Side-chain replacements in an antibody Fv against toxin CcdB

The starting design is an antibody Fv with no reliably predicted position on its target, the bacterial toxin CcdB. All structures and outcomes here come from computation, and none is measured in an assay.

Target: MEQYCAYENTGSGKKVFPYLINLQHPVANVLKHILVAPVIEQNQLPDTQPPTKICPVITIAGQTYIVMTHMMAGLPQKELGKRVADLTADRAALRDAIAFLINGY

Starting design: VH: EVQLVQSGAEVKKPGSSVKVSCKASGGTFSNYYISWVRQAPGQGLEWMGVIIDILNITNYAQKFQGRVTITADESTSTAYMELSSLRSEDTAVYYCARKNLFVKTEISWGQGTLVTVSS VL: NFMLTQPHSVSESPGKTVTISCTRSSGDIKKDDNQWYQQRPGSAPTTVIYENDKRSSGVPDRFSGSIDSSSNSASLTISGLKTEDEADYYCQSSGTFLTGAVFGGGTKLTVL

Predicted structure:
């Protein structure tokens, strides 16, 4: 499982959260669980949106998604679906969102 | 061990409201959706609505729109379903059900709450 | 926006095999996940099959689920029928978040 790549959500929430982003550094892959953040289309959220610094905007296959960083979850690696996107170009935004969520800056 | 424990049976008069609770005894509502389903005597299962609490998102079946309110209290791991303007045809067993948003798991069901609407 | 149709009842002898059908009226059955629930009288439903073909914990391997795109249907197959299998069985398809879950009308299985 590659860090900062998007994978299909195979769980029951896949219609709301179609993809999960692997946030976990490969050094920790021995744990057999990975830390992921779900993504959601902007039109699925209520009128008030989360701050973009915490929940960055990304593009997967021409569609815009919001990364719900505060919904991070540990999942067994085998529960992830197919890899659908490489988001390493968004690494800085994703890393900064995690840092801001945990540390406040 | 995760169990969904619902509030006890209720007898209500027509025109009143009922609020049924559903508590998760070994988990949280994070990363789950909670649905409410009812079953009238001798009838099949009928979906009423769903909540995804962390997003503050609800969706109700059109039949119940305007009469049903589904809420959750994450601090107590408890979801609620309130049905107003009760009629005799609302007599049913009301079930909550919970499923993980991200992992392929089975649905967890509550034990059911009988609501009887009679004059 | 679709309906699931099940037979009202089916019956079969102990030791035999029964298949309960669940036909979807519109849209491809493969696009959604399909579940099967067992309900005995006076009890809450319990999951038998989830995600089309996965058995729930504690469910014997004589229960199996499948889908068929050509007939646009899901099926629950119970082999080696036992009298304890006598129950109501419901199929359910996961709709979109906005449309919610869709249930079939239920099938009463009688083991004679």
């Amino acid at each position: 499982m590659e860090q900062y790549c998007a994978y299909e959500n195979t769980g029951s929430g896949k219609k709301v959260f179609p993809y999960l982003i692997n946030l976990q550094h490969p050094v920790a892959n021995v744990l057999k669980h990975i830390l992921v953040a779900p993504v959601i289309e902007q039109n699925q959220l209520p009128d008030t949106q989360p701050p973009t610094k915490i929940c960055p905007v990304i593009t997967i296959a021409g569609q815009t998604y919001i990364v719900m960083t505060h919904m991070m979850a540990g999942l067994p690696q085998k529960e992830l679906g197919k890899r659908v996107a490489d988001l390493t170009a968004d690494r800085a935004a994703l890393r900064d969102a995690i840092a801001f969520l945990i540390n406040g800056y | 061990e995760v169990q969904l424990v619902q509030s006890g049976a209720e007898v209500k008069k027509p025109g009143s409201s009922v609020k049924v609770s559903c508590k998760a005894s070994g988990g949280t509502f994070s990363n789950y959706y909670i649905s409410w389903v009812r079953q009238a005597p001798g009838q099949g299962l009928e979906w009423m609505g769903v909540i995804i609490d962390i997003l503050n998102i609800t969706n109700y079946a059109q039949k119940f729109q305007g009469r049903v309110t589904i809420t959750a209290d994450e601090s107590t791991s408890t979801a609620y379903m309130e049905l107003s303007s009760l009629r005799s045809e609302d007599t049913a067993v009301y079930y909550c059900a919970r499923k993980n948003l991200f992992v392929k798991t089975e649905i967890s069901w509550g034990q059911g709450t009988l609501v009887t609407v009679s004059s | 926006n679709f309906m699931l149709t099940q037979p009202h009842s089916v019956s079969e002898s102990p030791g035999k095999t029964v298949t309960i059908s669940c036909t979807r009226s519109s849209g491809d059955i493969k696009k959604d996940d399909n579940q099967w629930y067992q309900q005995r009288p006076g009890s809450a439903p319990t999951t038998v099959i989830y995600e089309n073909d996965k058995r729930s914990s504690g469910v014997p391997d004589r229960f199996s689920g499948s889908i068929d795109s050509s007939s646009n249907s899901a099926s629950l197959t119970i082999s080696g029928l036992k009298t304890e299998d006598e129950a109501d069985y419901y199929c359910q398809s996961s709709g979109t978040f906005l449309t919610g879950a869709v249930f079939g009308g239920g099938t009463k299985l009688t083991v004679l």

Residues are numbered sequentially along each chain, not by an antibody convention. Each mutant is made from, and compared with, the best design so far, called the template.

(1) Heavy K104I replaces a lysine in CDR-H3, whose contacts are unknown while the template's placement is uncertain. The replacement is predicted to compromise affinity for the target. The mutant has no reliable placement either, so no contact explains the loss.

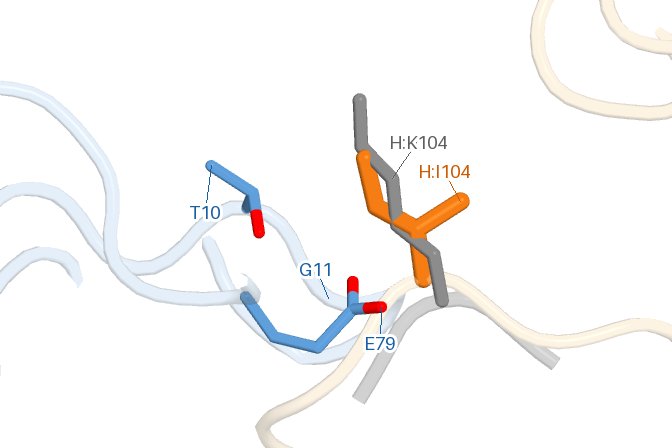
Heavy K104I with target T10, G11 and E79; close-ups show the old side chain gray, the new one orange and target residues blue. These views use one predicted model apiece and draw its polar contacts as dashes; the text follows the consensus of the predictions, so the two can differ.

(2) Heavy N100L/L101N/F102Y and light D33Y alter CDR-H3 and CDR-L1, again at residues without assignable partners. The modelled affinity trails that of the template. The binding mode stays unresolved, and no single replacement can be blamed.

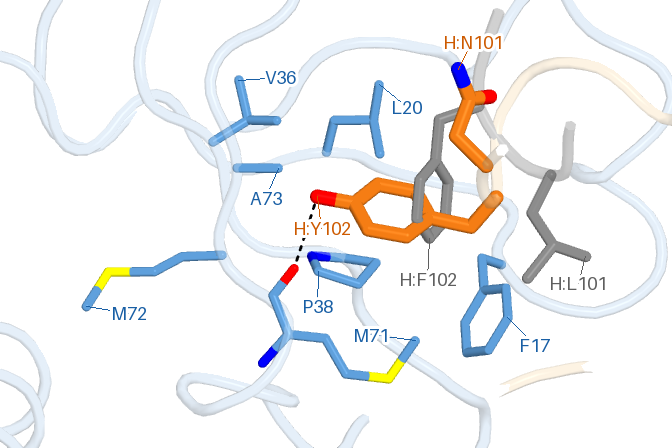
Heavy L101N/F102Y with target residues including F17, L20, P38 and A73.

(3) Heavy I57D/L101Y/F102V/V103K changes four hydrophobic residues with undetermined contacts in CDR-H2 and CDR-H3, two of them to charged ones. Set against the template, this mutant is a weaker predicted binder. Its placement is also uncertain, and the four effects cannot be separated.

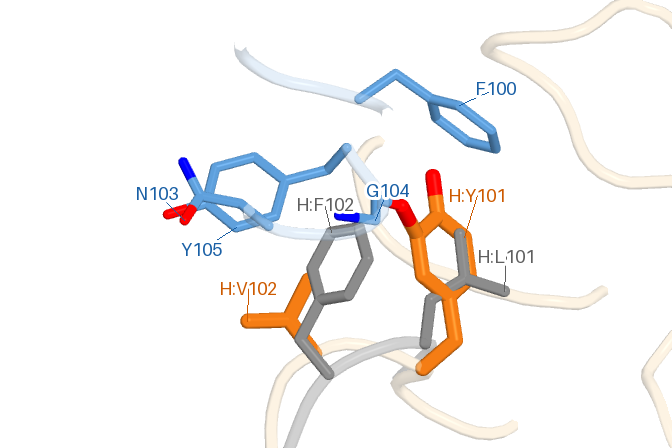
Heavy L101Y/F102V, with the template overlaid on the new pose, and target F100, N103, G104 and Y105.

(4) Heavy F102R exchanges an aromatic ring with no established partner for a positive charge. The replacement lowers the computed affinity. No dependable pose emerges, though the result may reflect a need for a hydrophobic side chain here.

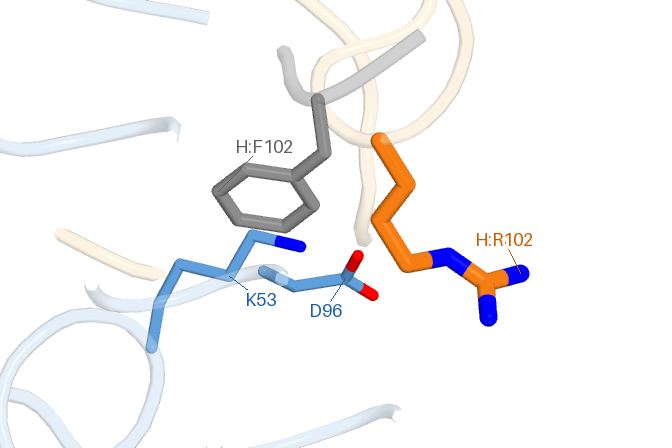
Heavy F102R, with the template overlaid on the new pose, and target K53 and D96.

(5) Heavy L101S puts a small polar residue in place of a leucine whose contacts are unresolved. The expected affinity falls short of the template's. Lost nonpolar bulk is a possible cause, but the modelled complex is too uncertain to show it.

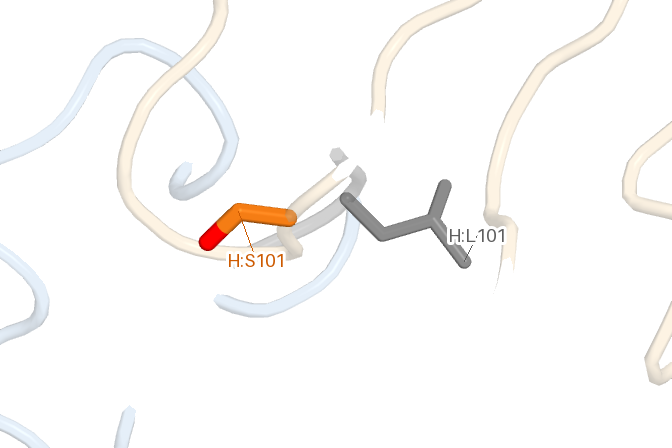
Heavy L101S, with the template overlaid on the new pose and no target residue near enough to draw.

(6) Light T96Q lengthens a polar CDR-L3 side chain with no known partner. The mutant is predicted to bind about as well as the template. Its position on the target remains undefined, and the replacement is not kept.

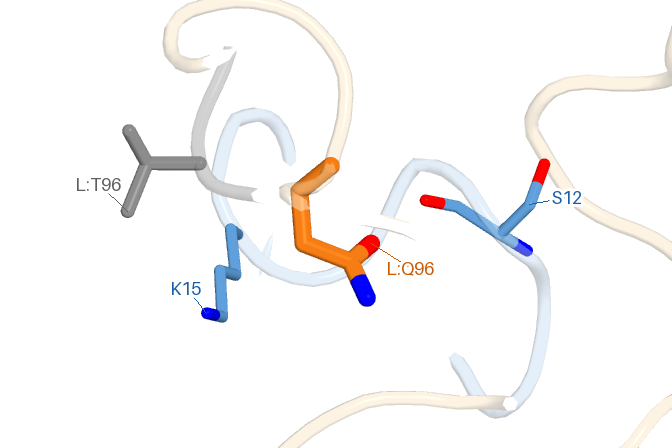
Light T96Q, with the template overlaid on the new pose, and target S12 and K15.

(7) Heavy L101P replaces the CDR-H3 leucine, still without defined contacts, with proline. The change compromises predicted affinity. Proline restricts the backbone and removes its amide hydrogen, but without a trustworthy pose either explanation is tentative.

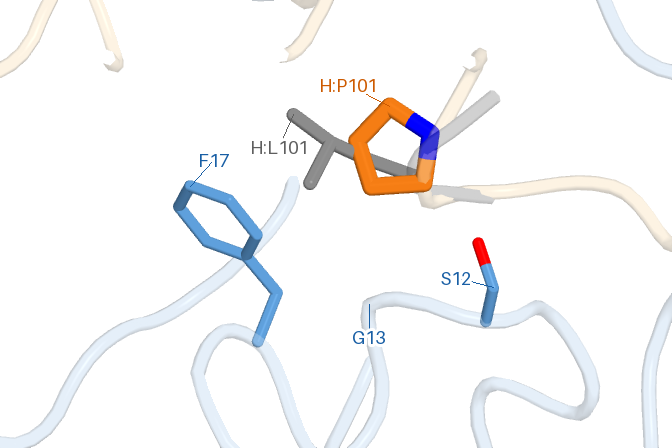
Heavy L101P with target S12, G13 and F17.

(8) Heavy K99E reverses a charge at the start of CDR-H3, where the lysine has no assignable contact. The predicted affinity far exceeds that of the starting design, and the mutant becomes the template. The Fv now takes a well-defined position, with heavy E99 against target S12. Target K14 and K15 belong to the same site, so removing the lysine may relieve charge repulsion.

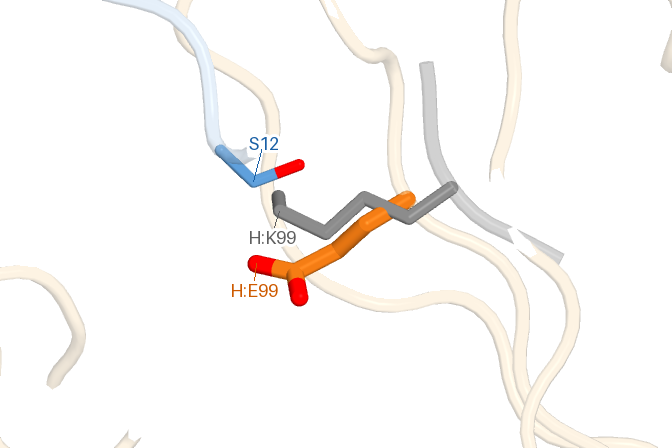
Heavy K99E with target S12.

(9) Heavy I54V/F102L/K104P is combined with light F97G. In the template, heavy I54 touches target M71, heavy F102 sits among target F17, L20, P38 and L75, heavy K104 meets target T10, and light F97 rests on target V16. The mutant is a far weaker predicted binder. The defined pose is lost, plausibly because several packing side chains shrink at once.

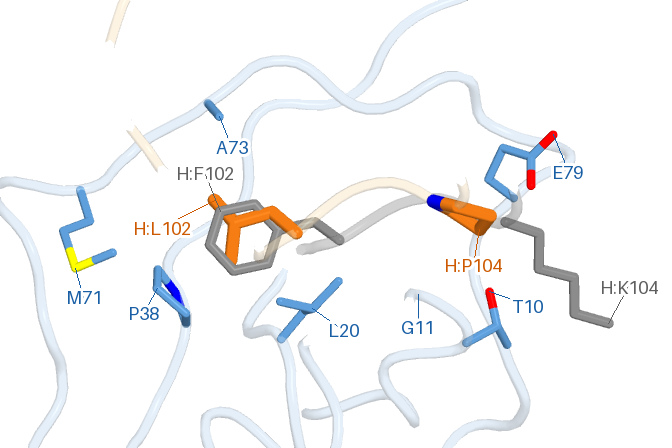
Heavy F102L/K104P with target residues including T10, L20, P38 and A73.

(10) Heavy I57R replaces a CDR-H2 isoleucine that lies against target P46. The replacement boosts predicted affinity and is carried forward. The arginine hydrogen-bonds to the backbone of target Q44, while heavy I52 loses contact with target V16 and heavy L55 with target M71. A long donor reaching the backbone apparently outweighs the lost packing.

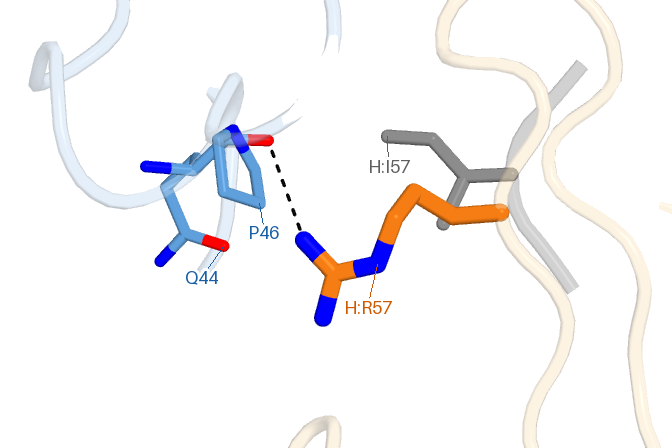
Heavy I57R with target Q44 and P46.

(11) Light D32I removes a CDR-L1 aspartate that forms a salt bridge with target K15. The computed affinity trails that of the template. The isoleucine finds no lasting partner, and the bridge from light D33 to target K14 also disappears. This suggests that the lysine pair is best met by acidic side chains.

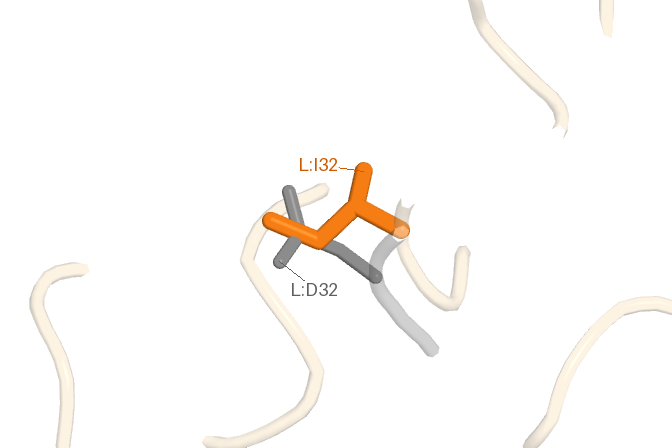
Light D32I, with the template overlaid on the new pose and no target residue near enough to draw.

(12) Heavy E99L makes the residue against target S12 nonpolar. The mutant is a roughly equivalent predicted binder, and the template keeps its glutamate. Leucine still touches target S12; light T96 gains a hydrogen bond to that serine's backbone and light L98 a contact with target G13, while heavy N100 loses a backbone hydrogen bond to the serine. The earlier gain at heavy 99 therefore probably owes more to removing lysine than to adding an acid.

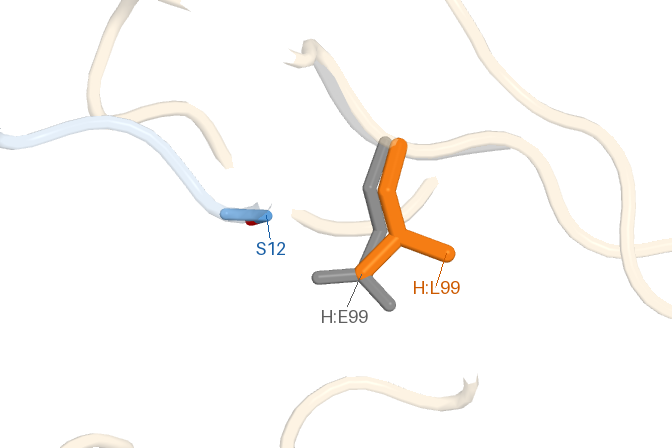
Heavy E99L with target S12.

(13) Light G95D adds an acid where a CDR-L3 glycine only grazes target K15. The replacement leaves predicted affinity about the same and is not adopted. The aspartate's contact is just as marginal, with no salt bridge, so mere proximity to the lysine seems insufficient.

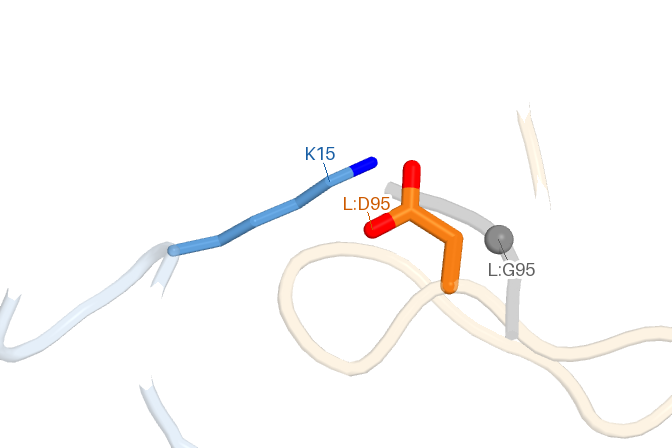
Light G95D with target K15.

(14) Heavy L101T replaces a leucine that lies against target G13 and F17 and whose backbone hydrogen-bonds to target N9 and G13. The modelled affinity falls far below the template's. Threonine keeps both bonds and the contact with target F17, but no longer packs against G13. That change is small for so large a loss; the shorter, polar, beta-branched side chain may fit this surface poorly.

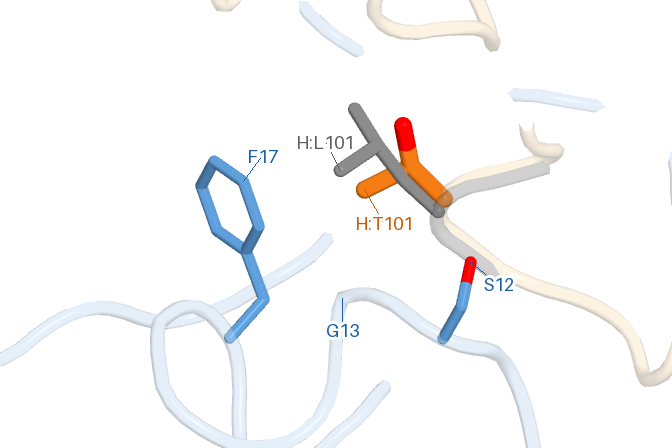
Heavy L101T with target S12, G13 and F17.

(15) Heavy N100H alters a residue whose backbone makes hydrogen bonds with target S12. Set against the template, the mutant is a stronger predicted binder, and it takes the template's place. Histidine makes the same bonds, so the contacts do not explain the gain.

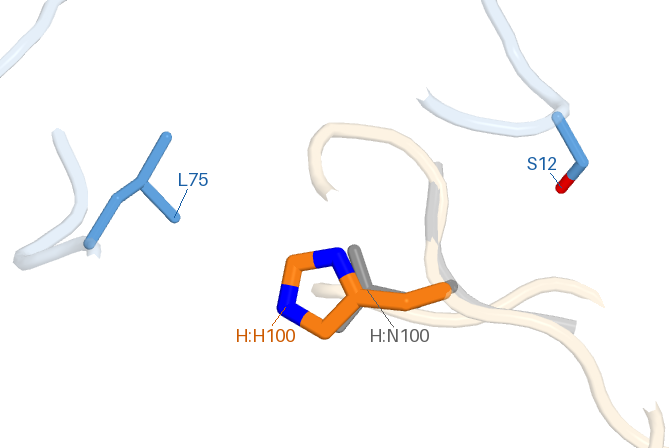
Heavy N100H with target S12 and L75.

(16) Heavy V103G removes a side chain that rests on target L75 and E79. The replacement severely compromises predicted affinity. The glycine backbone bonds to target N9, and heavy T105 reaches target G11 and S12. However, heavy L55 and F102 both leave target F17, and heavy H100 loses its bond to the backbone of target S12. The valine probably helps hold the loop in shape as well as supplying contact.

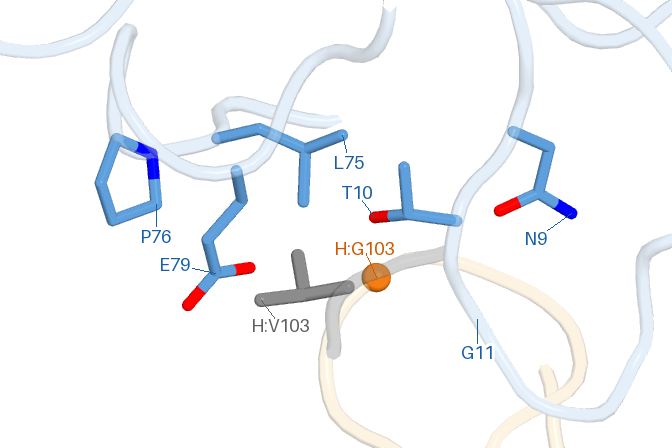
Heavy V103G with target residues including N9, L75 and E79.

(17) Heavy N31H/V103M is combined with light S94D/T99L. Heavy N31 only brushes target A73, heavy V103 touches target L75 and E79, and neither light residue has a consistent partner. The predicted affinity exceeds that of the template, and all four replacements are kept. Heavy H31 now packs against target A73, heavy M103 retains the valine's partners, light D94 forms a salt bridge with target K15, and light L99 meets target V16. Heavy R57 loses one hydrogen bond to target Q44 but keeps the one to its backbone. The added contacts likely account for the gain, though no replacement is tested alone.

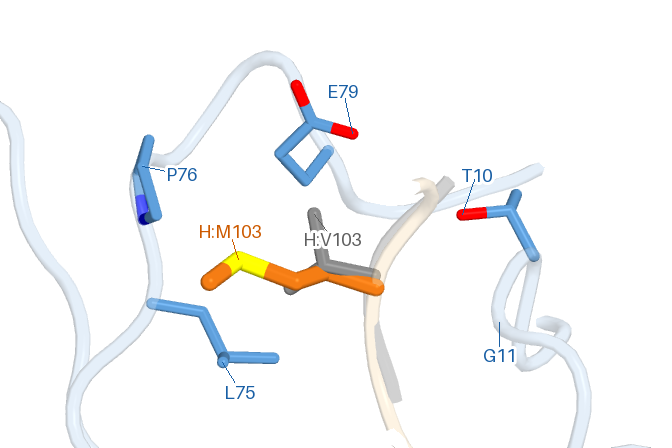
Heavy V103M with target residues including L75, P76 and E79.

(18) Heavy Y33F/L55Y/L101K is combined with light L98N. Heavy Y33 touches target S12, heavy L55 target F17 and I40, and light L98 target K15 and V16; heavy L101 meets target F17 and bonds through its backbone to target N9 and G13. The mutant is a weaker predicted binder and is set aside. Heavy F33 shifts to target G13, and heavy Y55 to target L45 and P46. Heavy K101 keeps the backbone bonds but leaves target F17, light N98 has no stable contact, and heavy I54 loses target M71. Reduced hydrophobic packing is a plausible shared cause.

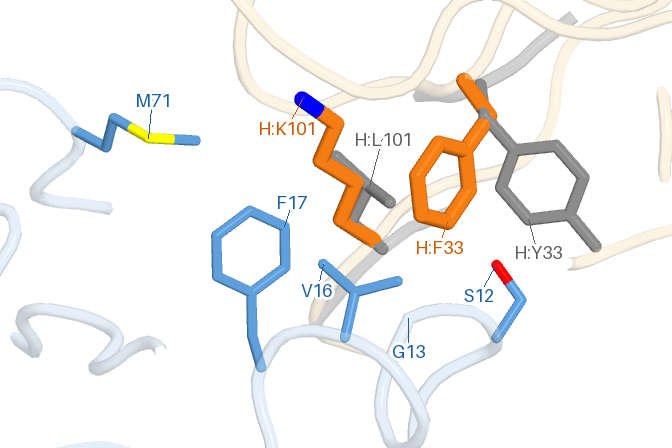
Heavy Y33F/L101K with target residues including S12, G13 and F17.

The best design is mutant 17, predicted to bind far more strongly than the start and with a confidently modelled interface. It carries heavy N31H/I57R/K99E/N100H/V103M and light S94D/T99L.

Final design: VH: EVQLVQSGAEVKKPGSSVKVSCKASGGTFSHYYISWVRQAPGQGLEWMGVIIDILNRTNYAQKFQGRVTITADESTSTAYMELSSLRSEDTAVYYCAREHLFMKTEISWGQGTLVTVSS VL: NFMLTQPHSVSESPGKTVTISCTRSSGDIKKDDNQWYQQRPGSAPTTVIYENDKRSSGVPDRFSGSIDSSSNSASLTISGLKTEDEADYYCQSDGTFLLGAVFGGGTKLTVL

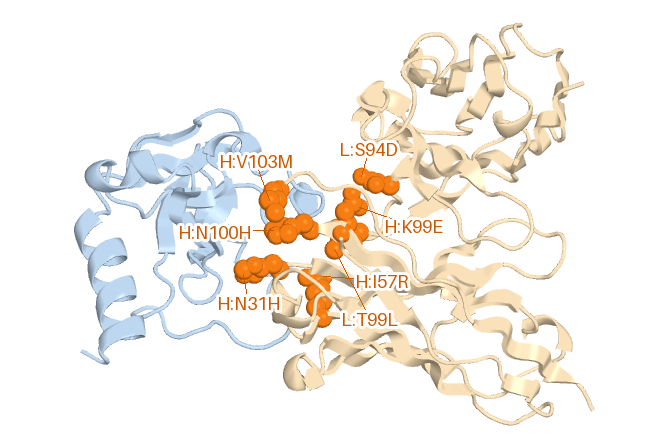
The final complex, with the target pale blue, the binder pale orange and side chains that differ from the start as orange spheres.

The predictions favor an interface centred on CDR-H3, with the backbone of heavy 100 and 101 hydrogen-bonded to the target loop at N9, S12 and G13. They prefer histidine to asparagine at heavy 100, and favor leucine at heavy 101 against target F17, phenylalanine at heavy 102 among target F17, L20, P38, A73 and L75, and valine or methionine at heavy 103 against target L75 and E79. Glutamate and leucine serve about equally at heavy 99, and lysine remains the best tested choice at heavy 104.

Around this core, the predictions favor acids at light 32, 33 and 94 for target K14 and K15, and arginine at heavy 57 for the backbone of target Q44. The best design also has aliphatic packing from heavy 54 and 55 and light 98 and 99, and histidine at heavy 31; of these peripheral positions, only light 32 and heavy 57 are tested singly. The predictions disfavor lysine at heavy 99, serine, threonine or proline at heavy 101, arginine at heavy 102, glycine at heavy 103, and isoleucine in place of the acid at light 32.